# A nanobody against a Clostridiaceae TetR/AcrR family regulator

A tryptophan in a loop between two helices marks the nanobody's site on this TetR/AcrR family transcriptional regulator from Clostridiaceae. All structures and binding effects described here are computed, and none has been tested experimentally.

Target sequence: MMTMNKRNLQKQRIMRFFIDAAKEIIKTEGIKNITARRVGETAGYSYATIYNYFKDMNTLLTYCAFDFLEDCYEHVITFKDDKWDCKEQLIIYNIEFFKYFAENPEIFKLVYLEDLGKIPEELSKRPSISRLILDNLNESSKKGYLQKNSIDLLLELMGASIHGKLLFYLNRPNENQDLDFVLQVIEKEIEFLLNNNEVKNYE

Starting nanobody, numbered sequentially rather than by an antibody scheme: QVQLQESGGGLVQPGGSLRLSCAASGTIKSFYAMGWYRQAPGKERELVASILLRDTTNYAESVEGRFTISRDNVKNTLYLQMNSLKPEDTAMYYCRDQSTQSWGQGTQVTVSS

Predicted complex (target, then binder):
């Protein structure tokens, strides 16, 4: 007889198969081609079985979106290097975040453009790029380089800027939006924001 | 993928100069963050100089004013001009591209009388 913990582990494992199948379809075929039938075929299950584990396709896609966000976080955090100063590190994080979604336009659409509805509580507790950026800004302030009262606004401005750049880069391309140009703008904007919020030695 | 090849190391007297080069080849889209590291015997590898895509630079205190990092984006080559060399600068010098997390094989710099 299967225990409650064993039943829960089996459920989680089968849910993982559907999530991974859906993620593969999103990466290779795009979000508009995702259907319960395609996910079931890819996972090796009847597509009706999906609804034994997920309320609807939108719920499944929400799990996929948060998996992709965690994948992006795991990519970006590999660039953490305490030998680089905090400003350089922030520029690197923002550039790698941009590059991840710039190379994966269907993932960007799922994560930021689709109406996913309510977010399950367990997904909102996953590590995030926003926390990584916030931690870096707090460290810079603790070291005396950055004004503490600027941190919340800096976080919001960087987030708004990077997402807006991704939106235009992916959906409204022009000559001013090639990759190298956008990366230079990201660097310049972060330098501008941080330089104007430094603790100055005027004393 | 990306290959980095350093050159320009050697034996030099205190007060002398060397110029290191790091040629990048392979599949690349952008080298937006590059650095020179060094590792002396028995010590950890340290970042000596870094340069970003808009030529923003940073230097370790021990080399500031003596070393200059630069890059040629057309040739995909990173440089380190090392002046006023001291015995303490003796180390294996490594090029790193932060964007691909690639390392070169290193070039030895030895400063001794």
């Amino acid at each position: 007889m299967m225990t409650m913990n064993k039943r829960n582990l089996q459920k989680q494992r089968i849910m993982r198969f559907f999530i991974d199948a859906a993620k593969e379809i999103i990466k290779t075929e795009g979000i508009k081609n995702i259907t319960a039938r395609r996910v079931g075929e890819t996972a090796g299950y009847s597509y009706a079985t999906i609804y034994n584990y997920f309320k609807d396709m939108n719920t499944l896609l929400t799990y996929c979106a948060f998996d992709f966000l965690e994948d992006c976080y795991e990519h970006v955090i590999t660039f953490k290097d305490d030998k680089w100063d905090c400003k350089e590190q922030l520029i690197i994080y923002n550039i790698e975040f941009f590059k991840y979604f710039a190379e994966n336009p269907e993932i960007f659409k799922l994560v930021y453009l689709e109406d996913l509805g309510k977010i399950p509580e367990e997904l909102s507790k996953r590590p995030s790029i926003s926390r990584l950026i916030l931690d870096n800004l707090n460290e810079s302030s603790k070291k005396g380089y950055l004004q503490k009262n600027s941190i919340d606004l800096l976080l919001e401005l960087m987030g708004a800027s990077i997402h807006g750049k991704l939106l235009f880069y992916l959906n409204r391309p022009n000559e001013n939006q090639d990759l190298d140009f956008v990366l230079q703008v990201i660097e310049k904007e972060i330098e501008f924001l941080l330089n104007n919020n430094e603790v100055k030695n005027y004393e | 993928q990306v290959q980095l090849q350093e050159s320009g190391g050697g034996l030099v007297q205190p007060g002398g100069s060397l110029r290191l080069s790091c040629a990048a080849s392979g599949t690349i889209k952008s080298f937006y963050a590059m650095g020179w590291y060094r590792q002396a015997p028995g010590k950890e590898r340290e970042l000596v100089a870094s340069i970003l895509l808009r030529d923003t630079t940073n230097y370790a205190e021990s080399v500031e004013g003596r070393f200059t990092i630069s890059r040629d984006n057309v040739k995909n080559t990173l440089y380190l001009q090392m002046n006023s060399l001291k015995p303490e600068d003796t180390a294996m010098y490594y090029c790193r591209d932060q964007s691909t997390q690639s390392w070169g094989q290193g070039t030895q710099v030895t400063v001794s009388s």

The target's Trp84 meets binder residues from the framework and all three binding loops (CDRs), while nearby helices present both hydrophobic and charged side chains. Each candidate makes its swaps in the baseline, the best design up to that point.

## CDR1 at Trp84 and the adjoining helix

The first candidate is Tyr32→Glu/Leu52→Ile. In CDR1, Tyr32 lies against target Ile92, Ile95 and Leu183 and hydrogen-bonds to Glu96; in CDR2, Leu52 contacts target Glu88, Ile91 and Glu187. The candidate is predicted to be a much weaker binder, with no reliable placement on the target. A carboxylate beside Glu96 is a plausible liability, although the swaps are not tested separately.

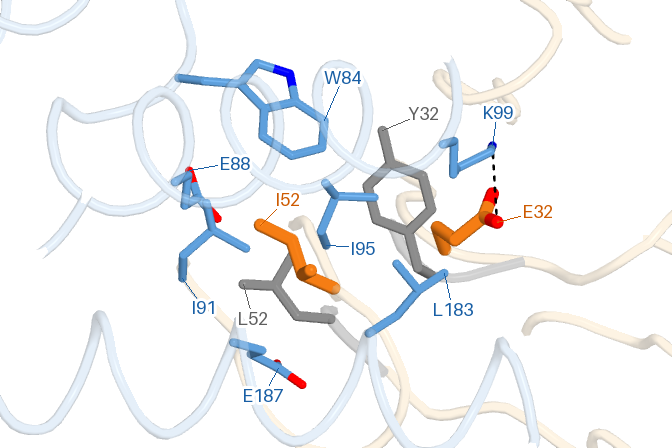
Tyr32→Glu/Leu52→Ile near target Glu88, Ile91 and Ile95, with old side chains gray, new ones orange and target residues blue. Throughout, dashed lines are the polar contacts of just the one model drawn; the text goes by what most predictions agree on, which may be fewer bonds.

Ala33→Leu/Met34→Leu changes two CDR1 residues: Ala33 sits against target Trp84 and Ile92, and Met34 grazes Trp84. Modeling estimates sharply diminished binding and finds no dependable pose, so contacts cannot explain the result.

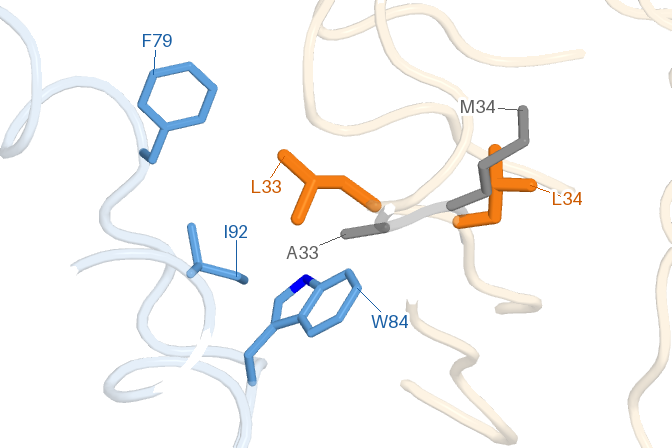
Ala33→Leu/Met34→Leu near target Phe79, Trp84 and Ile92.

Tyr32→Phe/Gly35→Lys removes the hydroxyl that bonds to target Glu96 and replaces a glycine that skims Trp84. The candidate is expected to underperform the baseline badly, and its pose is uncertain. The missing hydroxyl or crowding by lysine could be responsible.

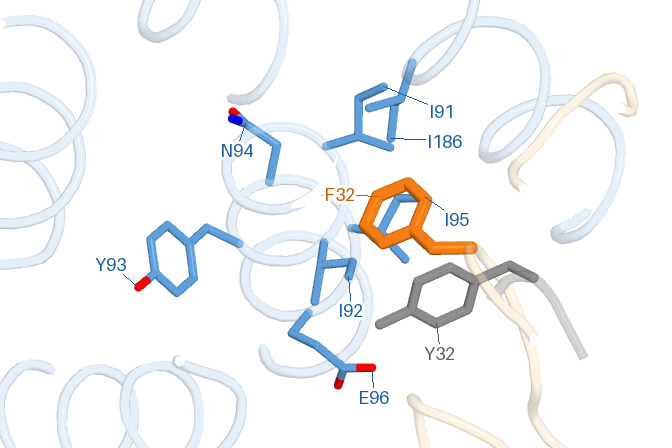
Tyr32→Phe, overlaid on the earlier design's pose, near target Ile92, Ile95 and Glu96.

## CDR2 and CDR3 around the Trp84 loop

In Ser50→Gly/Asn58→Thr/Ser99→Leu, the original Ser50 touches target Trp84 and hydrogen-bonds to Glu88, Asn58 bonds to target Asp85, and Ser99 brushes target Phe79, Glu96 and Lys99. The candidate is a far weaker binder by prediction. No convincing complex emerges, perhaps because the CDR2 hydrogen bonds help position the nanobody.

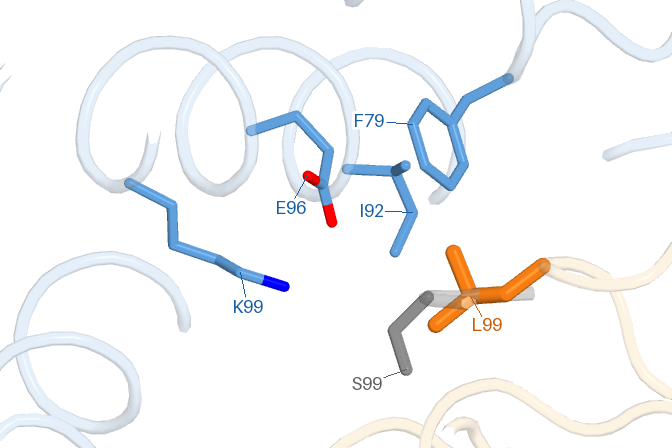
Ser99→Leu near target Phe79, Glu96 and Lys99.

Arg54→Ala/Gln98→Pro replaces a CDR2 arginine lying against target Gln184, Glu187 and Lys188, and a CDR3 glutamine resting on Trp84. Estimated binding improves, and both swaps enter the baseline. Ala54 keeps the arginine's contacts, including a backbone hydrogen bond to Glu187, without placing positive charge beside Lys188. Pro98 and binder Ser99 gain contact with target Phe79, while binder Gln101 loses its contacts. Reduced repulsion and new packing may both contribute.

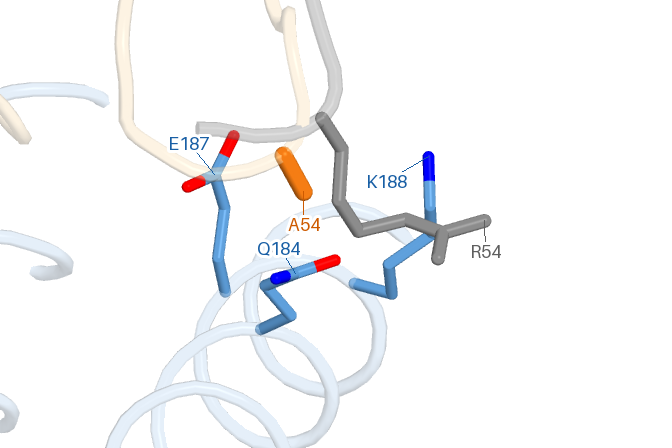
Arg54→Ala near target Gln184, Glu187 and Lys188.

## CDR1 and CDR3 between Phe79 and Glu96

Ser30→Trp/Tyr32→Glu/Ala33→Leu alters CDR1. In this baseline, Ser30 has no stable partner, Tyr32 engages target Ile95 and Glu96, and Ala33 meets target Trp84 and Ile92. Predicted performance falls far below the baseline, with no trustworthy pose. Repulsion from Glu96 is again possible, but the other swaps may share the blame.

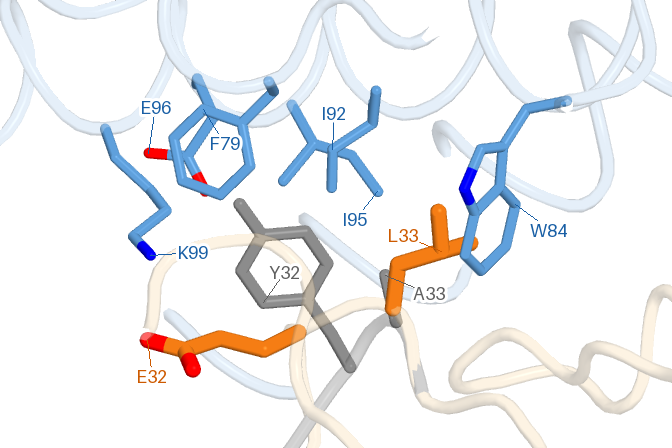
Tyr32→Glu/Ala33→Leu near target Trp84, Ile92, Ile95 and Glu96.

Tyr32→Leu/Met34→Ser replaces the same tyrosine and the methionine at the edge of target Trp84. The result is predicted to be the weaker binder. Leu32 touches Glu96 but loses the hydrogen bond and the Ile95 contact, and CDR3 loses packing on Trp84 and Phe79. Hydrophobicity alone may not substitute for tyrosine, though Ser34 could also unsettle the loop.

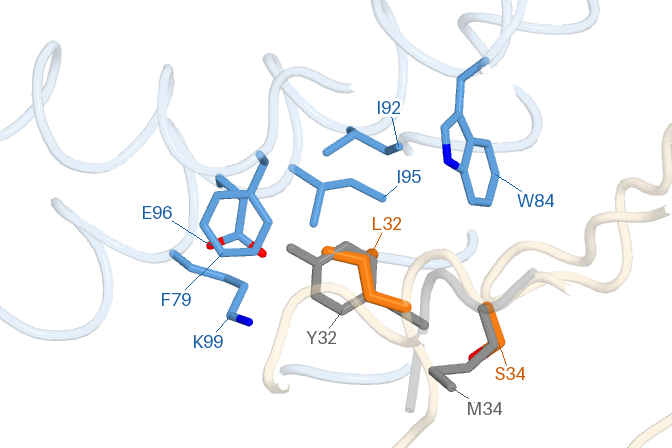
Tyr32→Leu/Met34→Ser near target Trp84, Ile95 and Glu96.

Phe31→Leu/Pro98→Lys changes a CDR1 residue without a steady partner and the proline against target Phe79 and Trp84. Modeling estimates a large boost in binding, and this candidate becomes the baseline. Lys98 still lies against Trp84, forms a salt bridge with target Asp81 and hydrogen-bonds to the Phe79 backbone. Lysine's long aliphatic stem and charged tip probably suit this aromatic, acidic spot. Leu31 makes no lasting contact, but its neighbors gain some, so it may help indirectly.

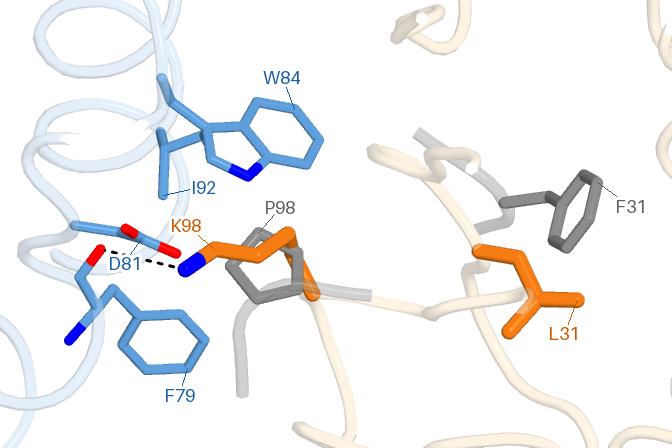
Phe31→Leu/Pro98→Lys, with the old binder overlaid on the new pose, near target Phe79, Asp81 and Trp84.

## CDR2 and its neighbors from Asp85 to Glu187

Tyr32→Leu/Ala33→Gly/Leu53→Tyr alters both CDR1 residues touching target Ile92, plus a leucine against target Asp180 and Gln184. The candidate is expected to trail the baseline by a wide margin. Leu32 and Gly33 largely disengage, while Tyr53 settles on Ile92 and Ile95, keeping its backbone bond to target Glu187. This rearrangement apparently cannot replace the CDR1 packing.

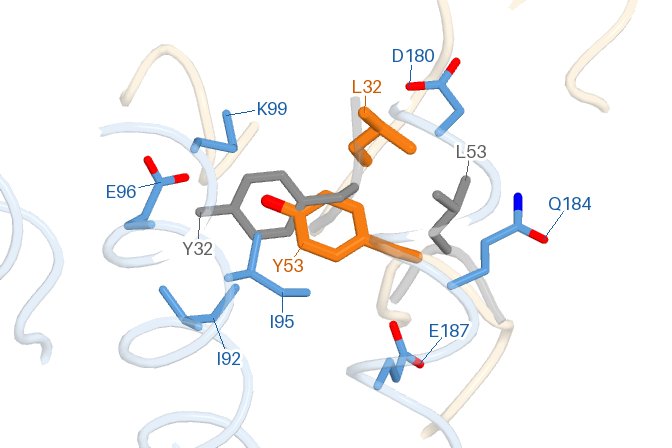
Tyr32→Leu/Leu53→Tyr near target Ile92, Ile95, Asp180 and Glu187.

Ser50→Lys/Gln101→Trp replaces the serine at target Trp84 and Glu88, and a glutamine now contacting target Thr78 and Phe79. It is a much weaker binder in the prediction and has no well-defined pose. Both glycine and lysine at position 50 accompany large losses, suggesting that a small hydrogen-bonding residue fits, though neither swap is isolated.

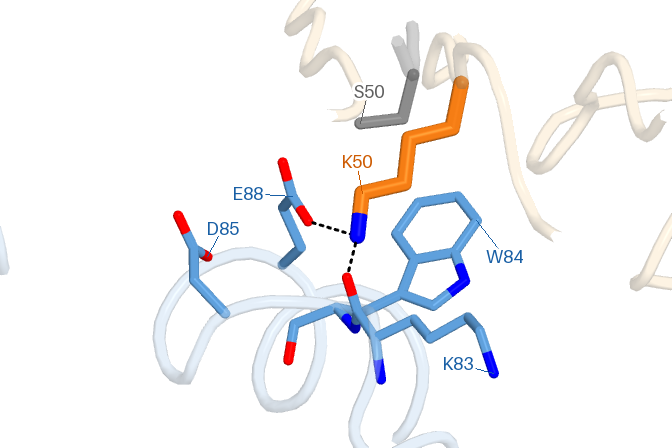
Ser50→Lys near target Lys83, Trp84, Asp85 and Glu88.

Asp55→Leu/Asn58→Tyr changes an aspartate with a backbone hydrogen bond to target Glu187 and an asparagine now resting against Asp85. Estimated binding drops steeply. Tyr58 retains the Asp85 contact, but Leu55 loses the hydrogen bond, and binder Tyr32 leaves target Leu183. Bulkier residues may distort the way CDR2 sits.

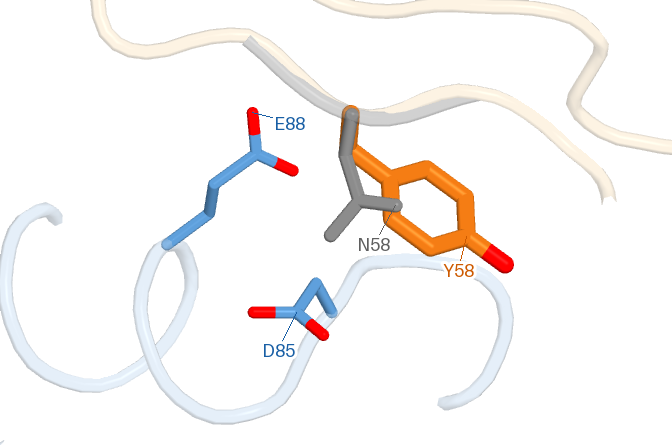
Asn58→Tyr near target Asp85 and Glu88.

## Along the helix from Leu179 to Glu191

In Ile28→Asp/Ser30→Val/Asp55→Gly, the original Ile28 has no consistent contact, Ser30 now hydrogen-bonds to target Asp180, and Asp55 makes its backbone bond to Glu187. The candidate is predicted to outperform the baseline and replaces it. Val30 trades the hydrogen bond for packing against target Leu179, Asp180 and Leu183, Gly55 preserves the backbone bond, and Asp28 remains unengaged. Covering the two leucines is a plausible benefit, although no swap can be credited alone.

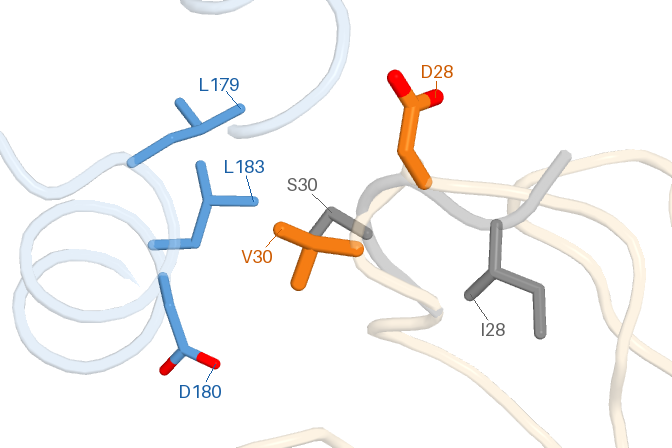
Ile28→Asp/Ser30→Val with target Leu179, Asp180 and Leu183.

Ala33→Tyr/Thr56→Lys replaces the alanine at target Trp84 and Ile92, and a CDR2 threonine hydrogen-bonded to target Glu187 and Glu191. Predicted binding is about the same, so the baseline stays. Tyr33 additionally reaches target Phe79, Ile95 and Glu96, showing that this position can accommodate bulk. Lys56 adds packing on target Lys87 and Ile91 but loses threonine's side-chain hydrogen bonds, and binder Val30 disengages. Gains and losses may cancel.

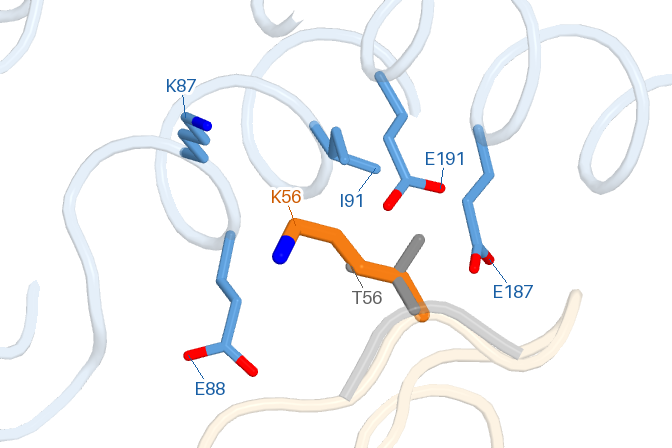
Thr56→Lys near target Lys87, Ile91, Glu187 and Glu191.

Val30→Gln/Ile51→Leu/Leu52→Tyr changes the valine covering target Leu179 and Leu183, an isoleucine grazing Glu88, and the leucine against Glu88, Ile91 and Glu187. Modeling estimates greatly diminished binding. Gln30 retains only target Asp180. Tyr52 gains a bond to Glu88 and reaches target Ile92, which binder Tyr32 and Ala33 both lose, so its ring may displace CDR1.

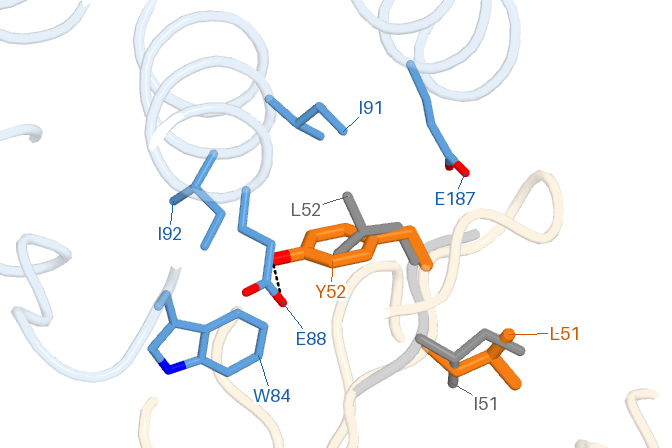
Ile51→Leu/Leu52→Tyr near target Glu88, Ile91, Ile92 and Glu187.

Gly35→Trp/Ala54→Thr enlarges the glycine beside target Trp84 and the alanine against Gln184, Glu187 and Lys188. The candidate is expected to perform far worse than the baseline and cannot be placed reliably. Because position 54 earlier accommodates arginine, crowding at position 35 seems the likelier cause.

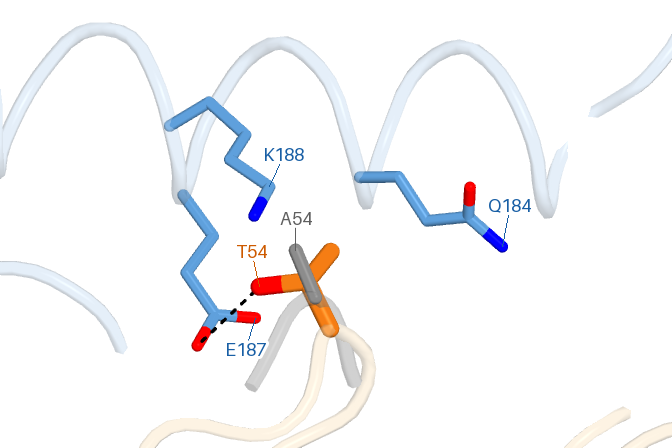
Ala54→Thr near target Gln184, Glu187 and Lys188.

## The whole interface

The best design carries Ile28→Asp/Ser30→Val/Phe31→Leu/Arg54→Ala/Asp55→Gly/Gln98→Lys. It is predicted to bind far better than the starting nanobody, through a confidently modeled interface.

Final sequence: QVQLQESGGGLVQPGGSLRLSCAASGTDKVLYAMGWYRQAPGKERELVASILLAGTTNYAESVEGRFTISRDNVKNTLYLQMNSLKPEDTAMYYCRDKSTQSWGQGTQVTVSS

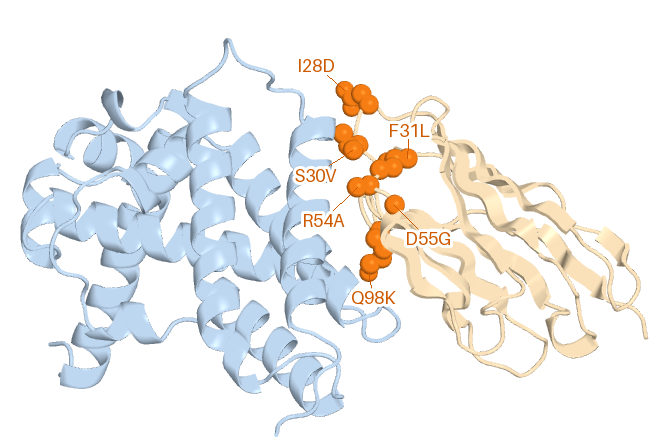
The final complex, with the target pale blue, the binder pale orange and side chains that differ from the start as orange spheres.

The predictions favor a binder that surrounds target Trp84 and offers polar partners to the nearby acids. Binder Ala33, Tyr37, Leu47, Ser50 and Lys98 do this, with the lysine also pairing with target Asp81. In CDR1, they favor tyrosine at 32, whose ring covers hydrophobic residues while its hydroxyl reaches target Glu96, and a compact hydrophobic residue at 30. In CDR2, they favor leucines at 52 and 53, small uncharged residues at 54 and 55 that preserve backbone bonds to target Glu187, and threonine at 56 to bond with Glu187 and Glu191.

Because every swap is made alongside others, these preferences are inferences. Within that limit, the predictions argue against replacing binder Tyr32 or Ser50, placing glycine or leucine at 33, adding bulk at 35 or 52, and setting a positive charge beside target Lys188.